Mutating a minibinder against a stress-response A/B barrel protein

The target is the stress-response A/B barrel domain-containing protein from Pentapetalae.

Target sequence: MANEFKHLVLVKFKGDVVVEDILKGLEKLVQEMDIVKSFVWGKDVESHEMLTQGFTHAIIMTFNSKEDYQTFVSHPNHAGFSTTFATVIDKAVLLDFPAISVKAT

Starting binder sequence: SEELERLIREARRLIEEARRAGGPDEELIRRMREFLERVPREGNAGLLAQMMLHHMPPEGEPESWEAMIISLEALLELLEERRRQ

A model of the two together, with the target as the first chain:
Amino acid sequence: MANEFKHLVLVKFKGDVVVEDILKGLEKLVQEMDIVKSFVWGKDVESHEMLTQGFTHAIIMTFNSKEDYQTFVSHPNHAGFSTTFATVIDKAVLLDFPAISVKAT
Amino acid sequence: SEELERLIREARRLIEEARRAGGPDEELIRRMREFLERVPREGNAGLLAQMMLHHMPPEGEPESWEAMIISLEALLELLEERRRQ
């Protein structure tokens, strides 16, 4: 069986950004593209900056394959969103990987 | 700075030539990659340039020429903002 492919983004938004509005834009993009198997995001609830290294939000997308991820990031609508995204963040970490699923809980 | 001005001029040329080409061109793709590698890694321009490099196939054509042009235009705007600071 082929592994699912994960796109993980850690991000720090600029101080004057209405983060919910930005992420709603990403939600709409994801809803328009069937190849995104799941999409979640959340704000970090910890106050320990040394452990978070200043990142405030996480975004996780799941695809059935690396190829589906590549189709998603290559789409002109994604390019439009990502260029806006680049203007409203201070920094990001991107990790893209075929997931190794380990049975737990 | 002089390097920032050179980057801005090359971005404008790449965008203009990419629009004129109307589709993937091997020499333009090579120049785009070389250009992106020269963008300083600091700031939003550096982040966007690294994201663009990450998404480019190591060989062959990008999946969407339009997406590449959109990203280059945004990168140019970020470089121009840095010049104004």
């Amino acid at each position: 069986m082929a592994n699912e492919f994960k796109h993980l983004v850690l991000v720090k938004f600029k101080g004057d950004v209405v983060v919910e509005d930005i992420l709603k834009g990403l939600e709409k993009l994801v809803q328009e593209m069937d190849i995104v198997k799941s999409f979640v995001w959340g704000k970090d609830v910890e106050s320990h900056e040394m452990l978070t290294q200043g990142f405030t939000h996480a975004i996780i997308m799941t695809f059935n394959s690396k190829e589906d991820y590549q189709t998603f990031v290559s789409h002109p609508n994604h390019a439009g969103f990502s260029t806006t995204f680049a203007t409203v963040i201070d920094k990001a970490v991107l990790l893209d990987f075929p997931a190794i699923s380990v049975k737990a809980t | 700075s002089e390097e920032l001005e050179r980057l801005i001029r090359e971005a404008r040329r790449l965008i203009e030539e990419a629009r004129r080409a109307g589709g993937p061109d091997e020499e333009l793709i090579r120049r785009m990659r070389e250009f992106l590698e020269r963008v300083p890694r600091e700031g939003n321009a550096g982040l966007l340039a690294q994201m663009m490099l990450h998404h480019m196939p190591p060989e062959g054509e990008p999946e969407s020429w339009e997406a590449m042009i959109i990203s280059l235009e945004a990168l140019l705007e970020l470089l121009e903002e840095r010049r104004r600071q």

All structures and binding outcomes here are computed predictions, and none has been measured.

1. Problem: The starting design is the first baseline. Would I70M, in its helix 4, give a better binder? Solution: No, a worse one is predicted, so I70 stays. Isoleucine rests against target P76 and A79, while the methionine variant cannot be placed reliably. A compact, branched side chain may suit this helical patch better than a long, flexible one.

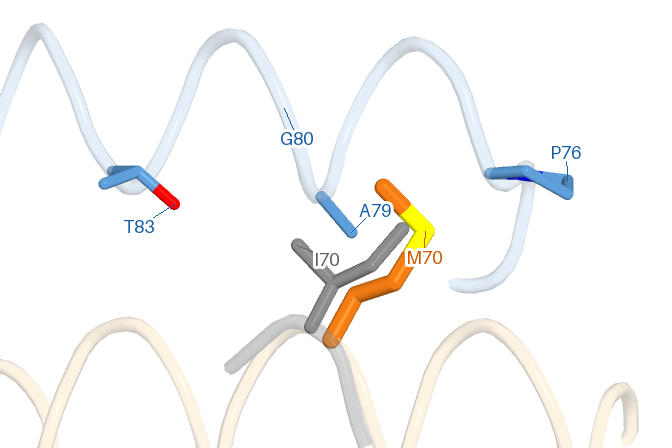
I70M near target P76, A79, G80 and T83, with the old side chain gray, the new one orange and target residues blue. Dashes in these pictures mark polar contacts in a single prediction; some don't hold up in repeat predictions, and the text doesn't count them.

2. Problem: Would the S64A variant, changed in helix 4, outcompete the baseline? Solution: Yes, it is predicted to, and it becomes the baseline. Serine grazes target S74 and P76, alanine grazes only S74, and binder E63 loses its packing against S74. These contacts do not explain the gain, though alanine's preference for helices might.

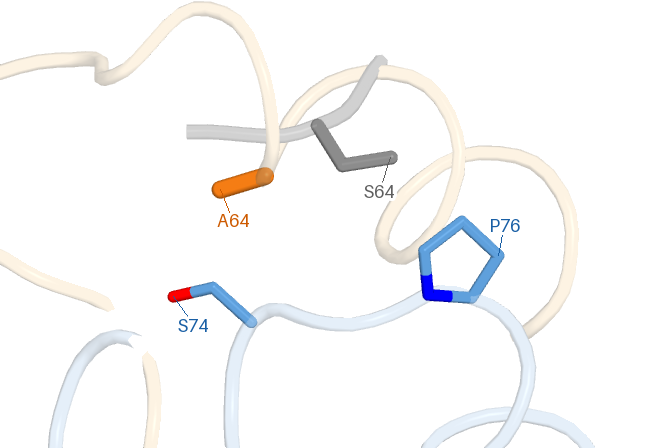
S64A beside target S74 and P76.

3. Problem: What does L48S, in helix 3, do to binding? Solution: Predicted binding becomes far weaker, so L48 stays. Leucine lies against target T83 and A86, whereas the small, polar serine hardly reaches A86. Binder N44 gains a hydrogen bond to the target's A86 backbone, apparently too little to repay the lost nonpolar contact.

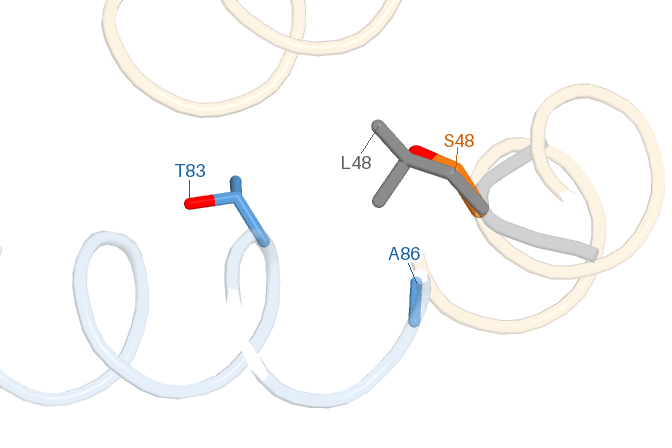
L48S with target T83 and A86.

4. Problem: Does N44W, in helix 3, affect binding at all? Solution: Yes, it greatly weakens modelled binding and is dropped. Asparagine hydrogen-bonds to target K14 and leans on T87. With tryptophan no dependable pose emerges, which suggests that its large ring system fits this polar site poorly.

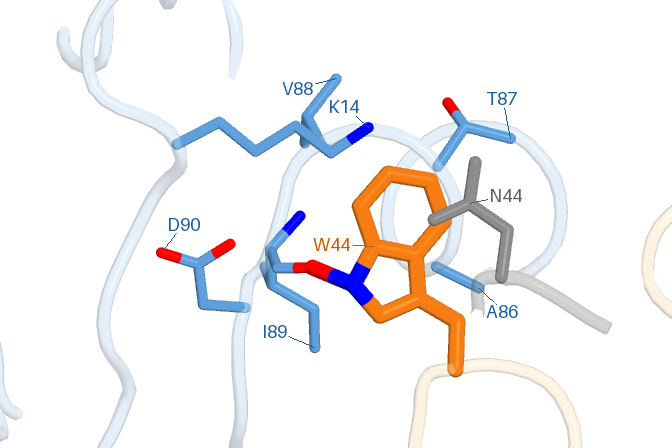
N44W among target K14, A86, T87, I89 and D90.

5. Problem: Would N44E give a better binder? Solution: No, a roughly equivalent one is predicted, and N44 stays. Glutamate keeps the contact with target T87 and replaces the hydrogen bond to K14 with a salt bridge. The cost of drawing a charge out of water may cancel the added attraction.

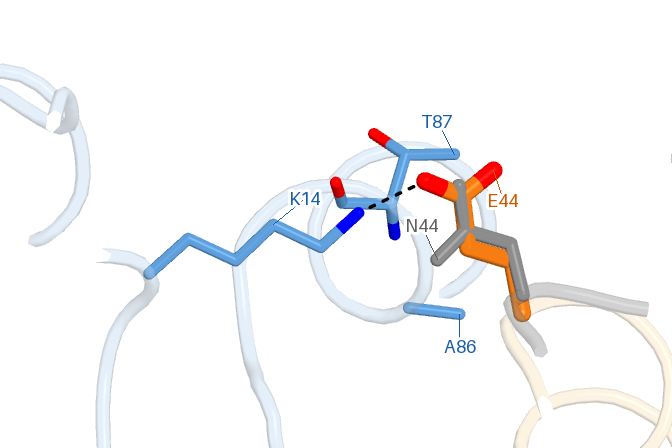
N44E with target K14, A86 and T87.

6. Problem: Would a variant with H55F in helix 3, plus A64D and I70A in helix 4, outcompete the baseline? Solution: No, it is predicted to lose heavily, and all three are dropped. In the baseline, H55 meets target V73, A64 brushes target S74, and I70 covers target P76 and A79. The variant has no trustworthy pose. Shortening I70 could remove useful packing, but no single mutation can be blamed.

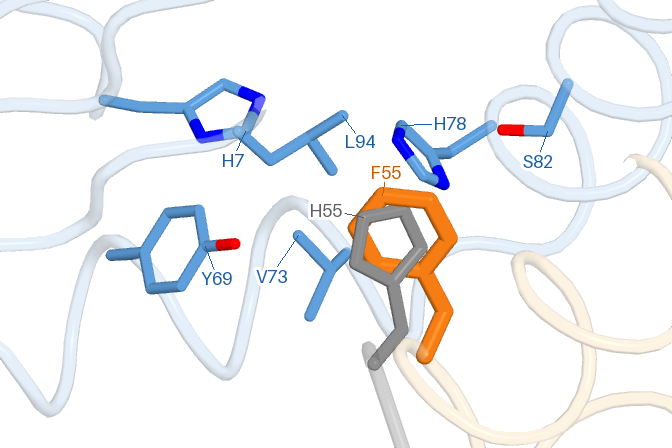
H55F near target Y69, V73, H78 and L94.

7. Problem: What consequence does N44Y have for binding? Solution: Computed binding becomes much weaker, so the baseline stands. Where asparagine engages target K14 and T87, tyrosine leaves the binder's placement uncertain. As with tryptophan, a rigid ring may be hard to accommodate, even one bearing a hydroxyl.

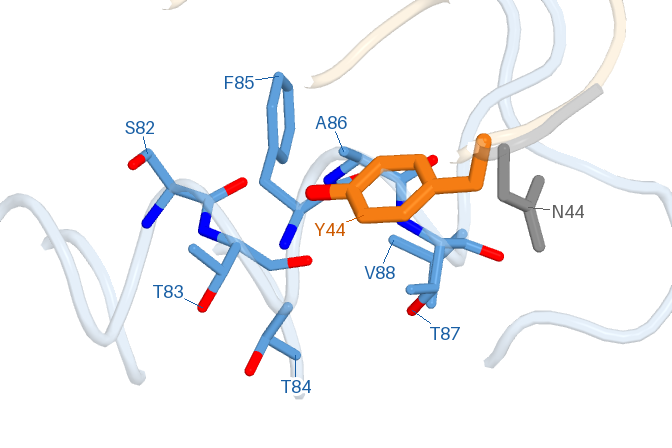
N44Y laid onto the baseline's pose, near target T83, A86 and T87.

8. Problem: Does N44H do anything to binding? Solution: Yes, it sharply weakens predicted binding and is discarded. Histidine keeps the hydrogen bond to target K14 and the contact with T87, and also lies against K14, so the contacts do not explain the loss. All three aromatic replacements fare badly while glutamate is tolerated, which hints that shape matters here.

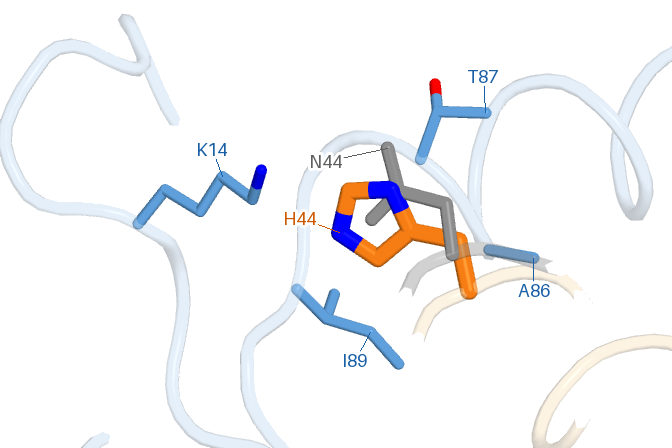
N44H beside target K14, A86, T87 and I89.

9. Problem: Would A67V, in helix 4, make a better binder? Solution: No, a far worse one is expected, and A67 stays. Alanine lightly touches target S74, H75, P76 and A79, and the valine variant finds no convincing pose. Those light contacts may mark a tight space with no room for a branched side chain.

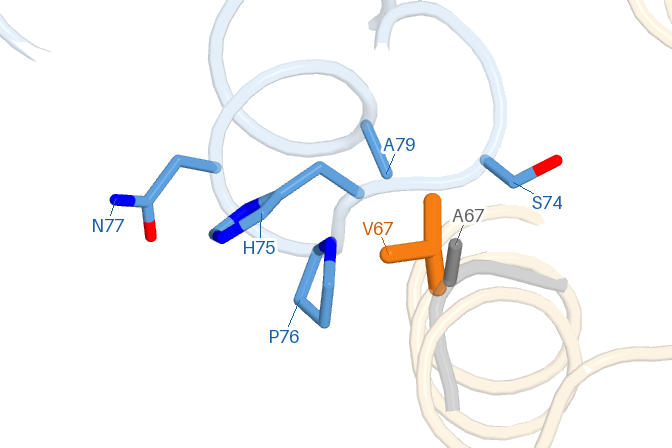
A67V laid onto the baseline's pose, near target S74, H75, P76 and A79.

10. Problem: Would A74R, in binder helix 4, outcompete the baseline? Solution: Probably not, as the two are predicted to be evenly matched, and A74 stays. Both alanine and arginine sit against target T83. Arginine's nonpolar stem may supply the same contact, while its charge gains no salt bridge.

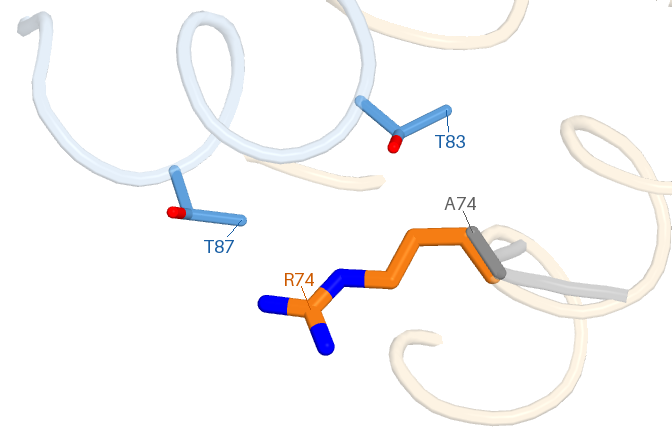
A74R with target T83 and T87.

11. Problem: How does L48W change binding? Solution: Modelled binding becomes far weaker, so leucine stays. Tryptophan touches target S82 instead of T83 and A86. Binder N44 trades target K14 and T87 for a hydrogen bond to the I89 backbone, and binder L47 loses target I89. Binder H55 and A67 gain packing with target Y69 and S74, respectively. The large ring seems to push the interface into a poorer arrangement.

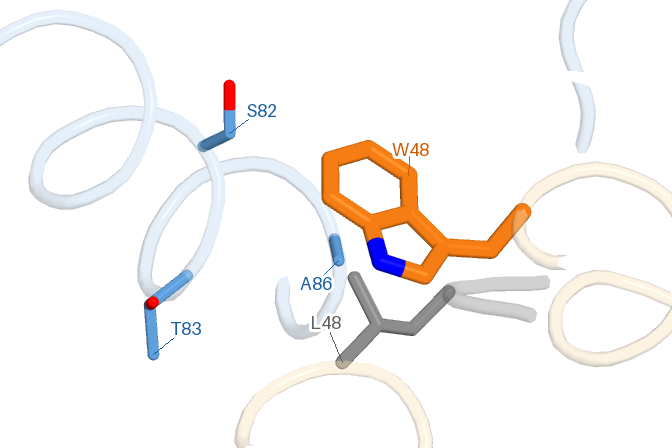
L48W beside target S82, T83 and A86.

12. Problem: Does E66W, in helix 4, have any effect on binding? Solution: Yes, it weakens predicted binding and is dropped. Glutamate rests on target P76, probably through its methylene groups, while tryptophan makes no lasting contact with the target. Its larger nonpolar surface apparently goes unused.

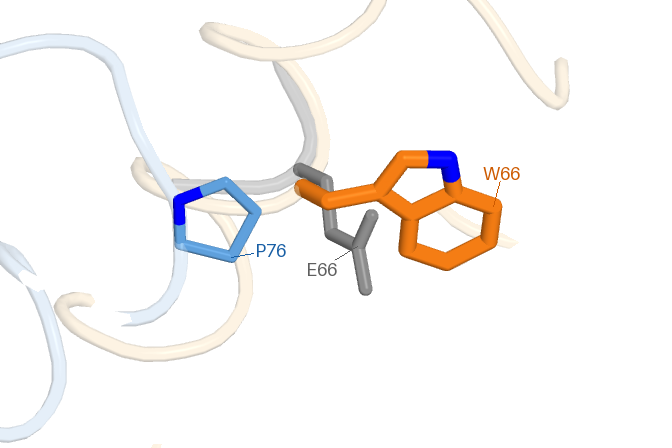
E66W with target P76.

13. Problem: Would L47I, in helix 3, yield a better binder? Solution: Yes, a better one is predicted, and it becomes the baseline. Leucine contacts target I89, while isoleucine reaches both I89 and A86, and binder M51 now meets target F85. Branching closer to the backbone seems to fit this nonpolar patch more snugly at the same size.

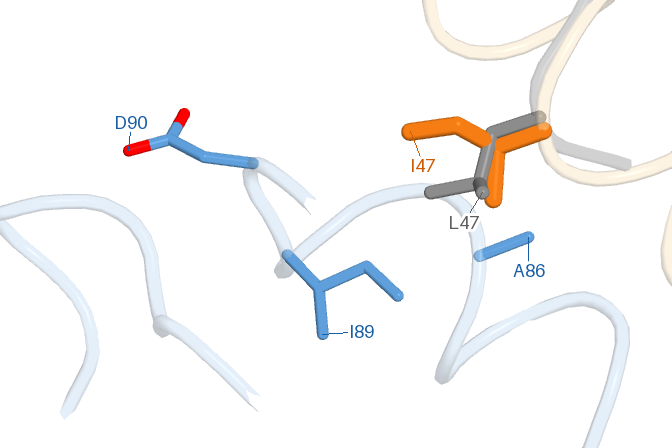
L47I near target A86, I89 and D90.

14. Problem: Would the A64L variant outcompete the baseline? Solution: No, it is expected to lose, so A64 stays. Leucine presses against target S74, which alanine only skims, yet the fuller contact brings no benefit. The added bulk may carry a cost that the contacts do not reveal.

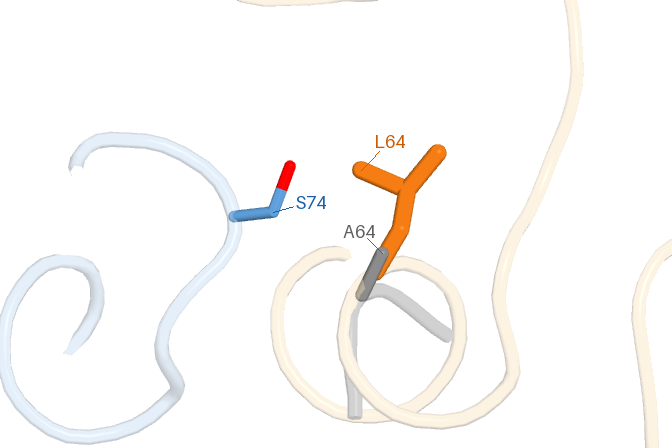
A64L beside target S74.

15. Problem: What does A67L mean for binding? Solution: Predicted binding becomes much weaker, and alanine is kept. Its glancing contacts with target S74, H75, P76 and A79 give way to an uncertain pose. Valine and leucine together suggest that helix 4 passes too close to the target here for a larger residue.

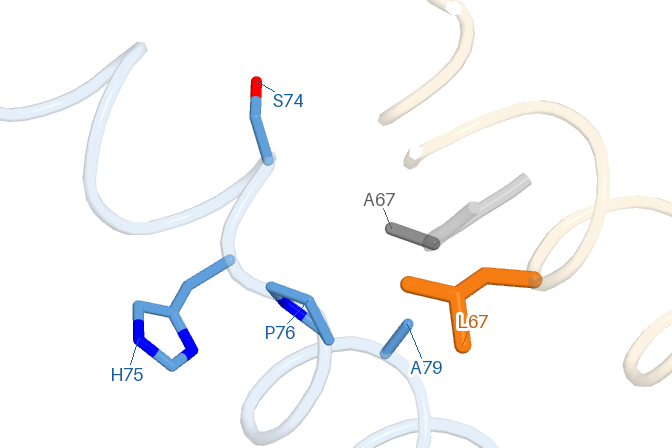
A67L among target S74, H75, P76 and A79.

16. Problem: Does combining M51L in helix 3 with E66V and L78E in helix 4 affect binding? Solution: Yes, it greatly weakens computed binding, and none is kept. In the baseline, M51 contacts target S82, F85 and A86, E66 contacts target P76, and L78 contacts target T87. The variant cannot be placed with confidence. Shorter reach at 51 or a charge at 78 could hurt, but the effects cannot be separated.

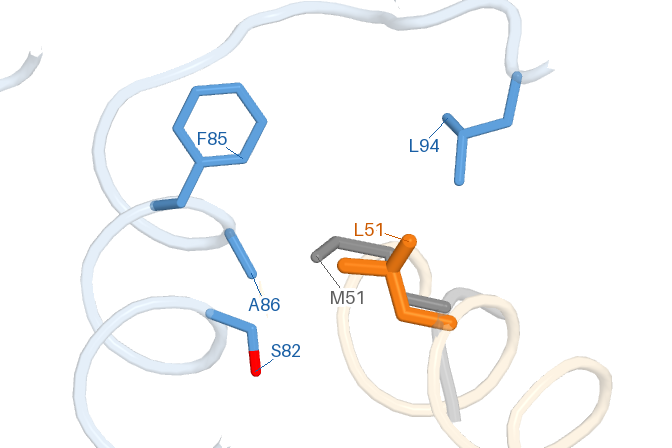
M51L laid onto the baseline's pose, near target S82, F85, A86 and L94.

17. Problem: Would H55D, in helix 3, give a better binder? Solution: Yes, the prediction favors it, and it becomes the baseline. Histidine and aspartate both lie against target V73, and no new hydrogen bond or salt bridge appears. Smaller size or negative charge may help, but the contacts leave the gain unexplained.

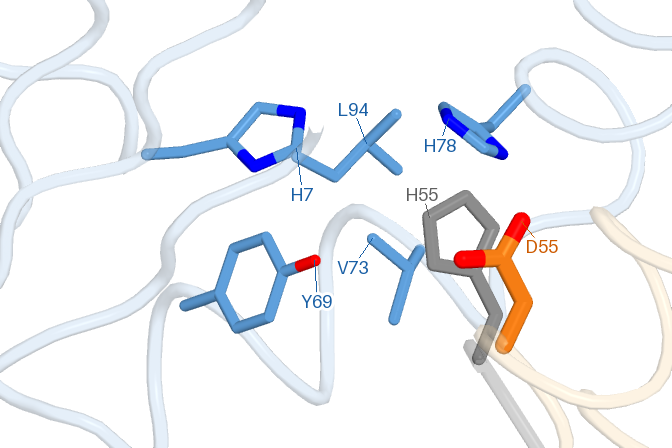
H55D near target H7, Y69, V73 and H78.

18. Problem: Would a variant with N44E in helix 3, plus E66V and S71F in helix 4, outcompete the baseline? Solution: No, it is predicted to lose by a wide margin and is discarded. E44 forms a salt bridge with target K14 and retains T87, and V66 retains target P76. S71 only grazes target A79 and T83, whereas F71 presses on both and on S82. Meanwhile binder M51 loses target F85. N44E alone is neutral on an earlier baseline, so the new ring may be wedging the surfaces apart, though E66V could also be responsible.

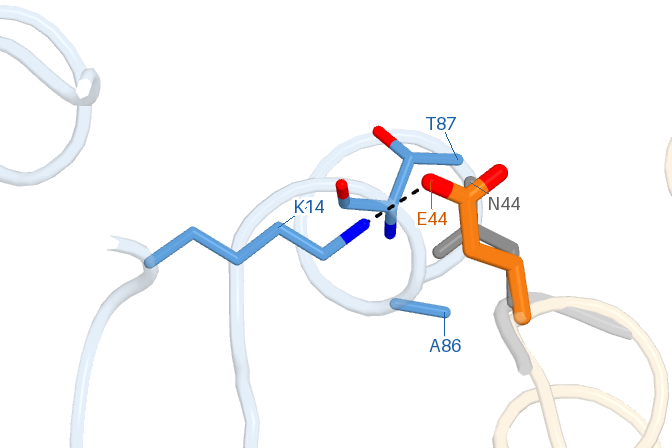
N44E beside target K14, A86 and T87.

19. Problem: What do M51F in helix 3, G60P in a loop and E63Q in helix 4 together do to binding? Solution: Predicted binding becomes stronger, and all three are kept. F51 retains target F85 and A86 and exchanges S82 for I89, a more nonpolar setting that should suit its ring. E63 only brushes target S74 and P76, while Q63 settles against target H75 and P76. Neither G60 nor P60 holds a target contact, though proline may stiffen the binder's loop. The credit cannot be divided among them.

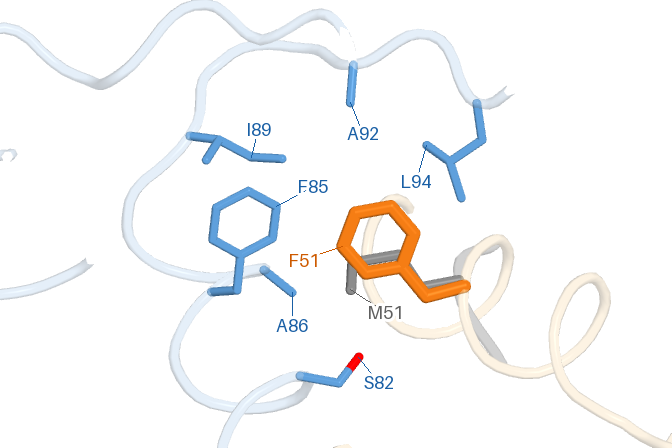
M51F among target S82, F85, A86 and I89.

The best design overall is variant 19, which carries L47I, M51F, H55D, G60P, E63Q and S64A. It is predicted to bind far better than the starting design, and its interface is modelled with confidence.

Final binder sequence: SEELERLIREARRLIEEARRAGGPDEELIRRMREFLERVPREGNAGILAQFMLHDMPPEPEPQAWEAMIISLEALLELLEERRRQ

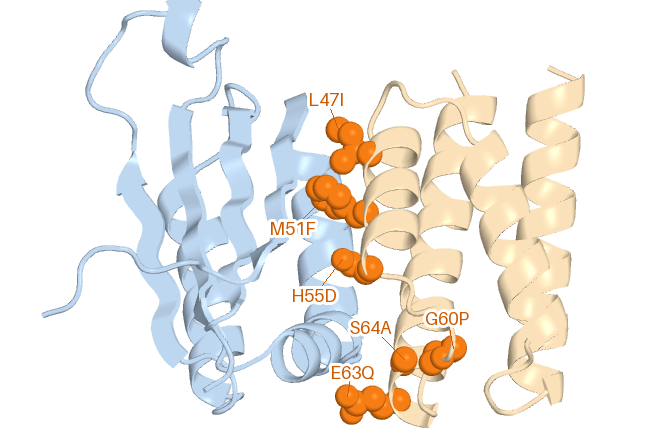
The whole final complex, with the target pale blue, the binder pale orange and side chains that differ from the start as orange spheres.

The predictions favor a binder whose helix 3 fits nonpolar side chains closely against target T83, F85, A86 and I89: isoleucine at 47, leucine at 48 and, on the evidence of a combined variant only, phenylalanine at 51. Polar residues flank this core. Asparagine or glutamate at 44 pairs with target K14, binder H54 touches target L94 and hydrogen-bonds to D96, and aspartate is preferred to histidine at 55, beside target V73.

Along helix 4, the favored design places Q63, E66 and I70 around target P76, with I70 also reaching target A79 and L78 meeting target T87. Alanine is the best residue tried at binder positions 64 and 67, while 74 accepts alanine or arginine against target T83.

The predictions disfavor aromatic rings at binder position 44, a much smaller or larger residue at 48, added bulk at 64 or 67, tryptophan at 66 and methionine at 70. On this target they tend to reward side chains that match the available space, and an extra contact alone is no assurance of stronger predicted binding.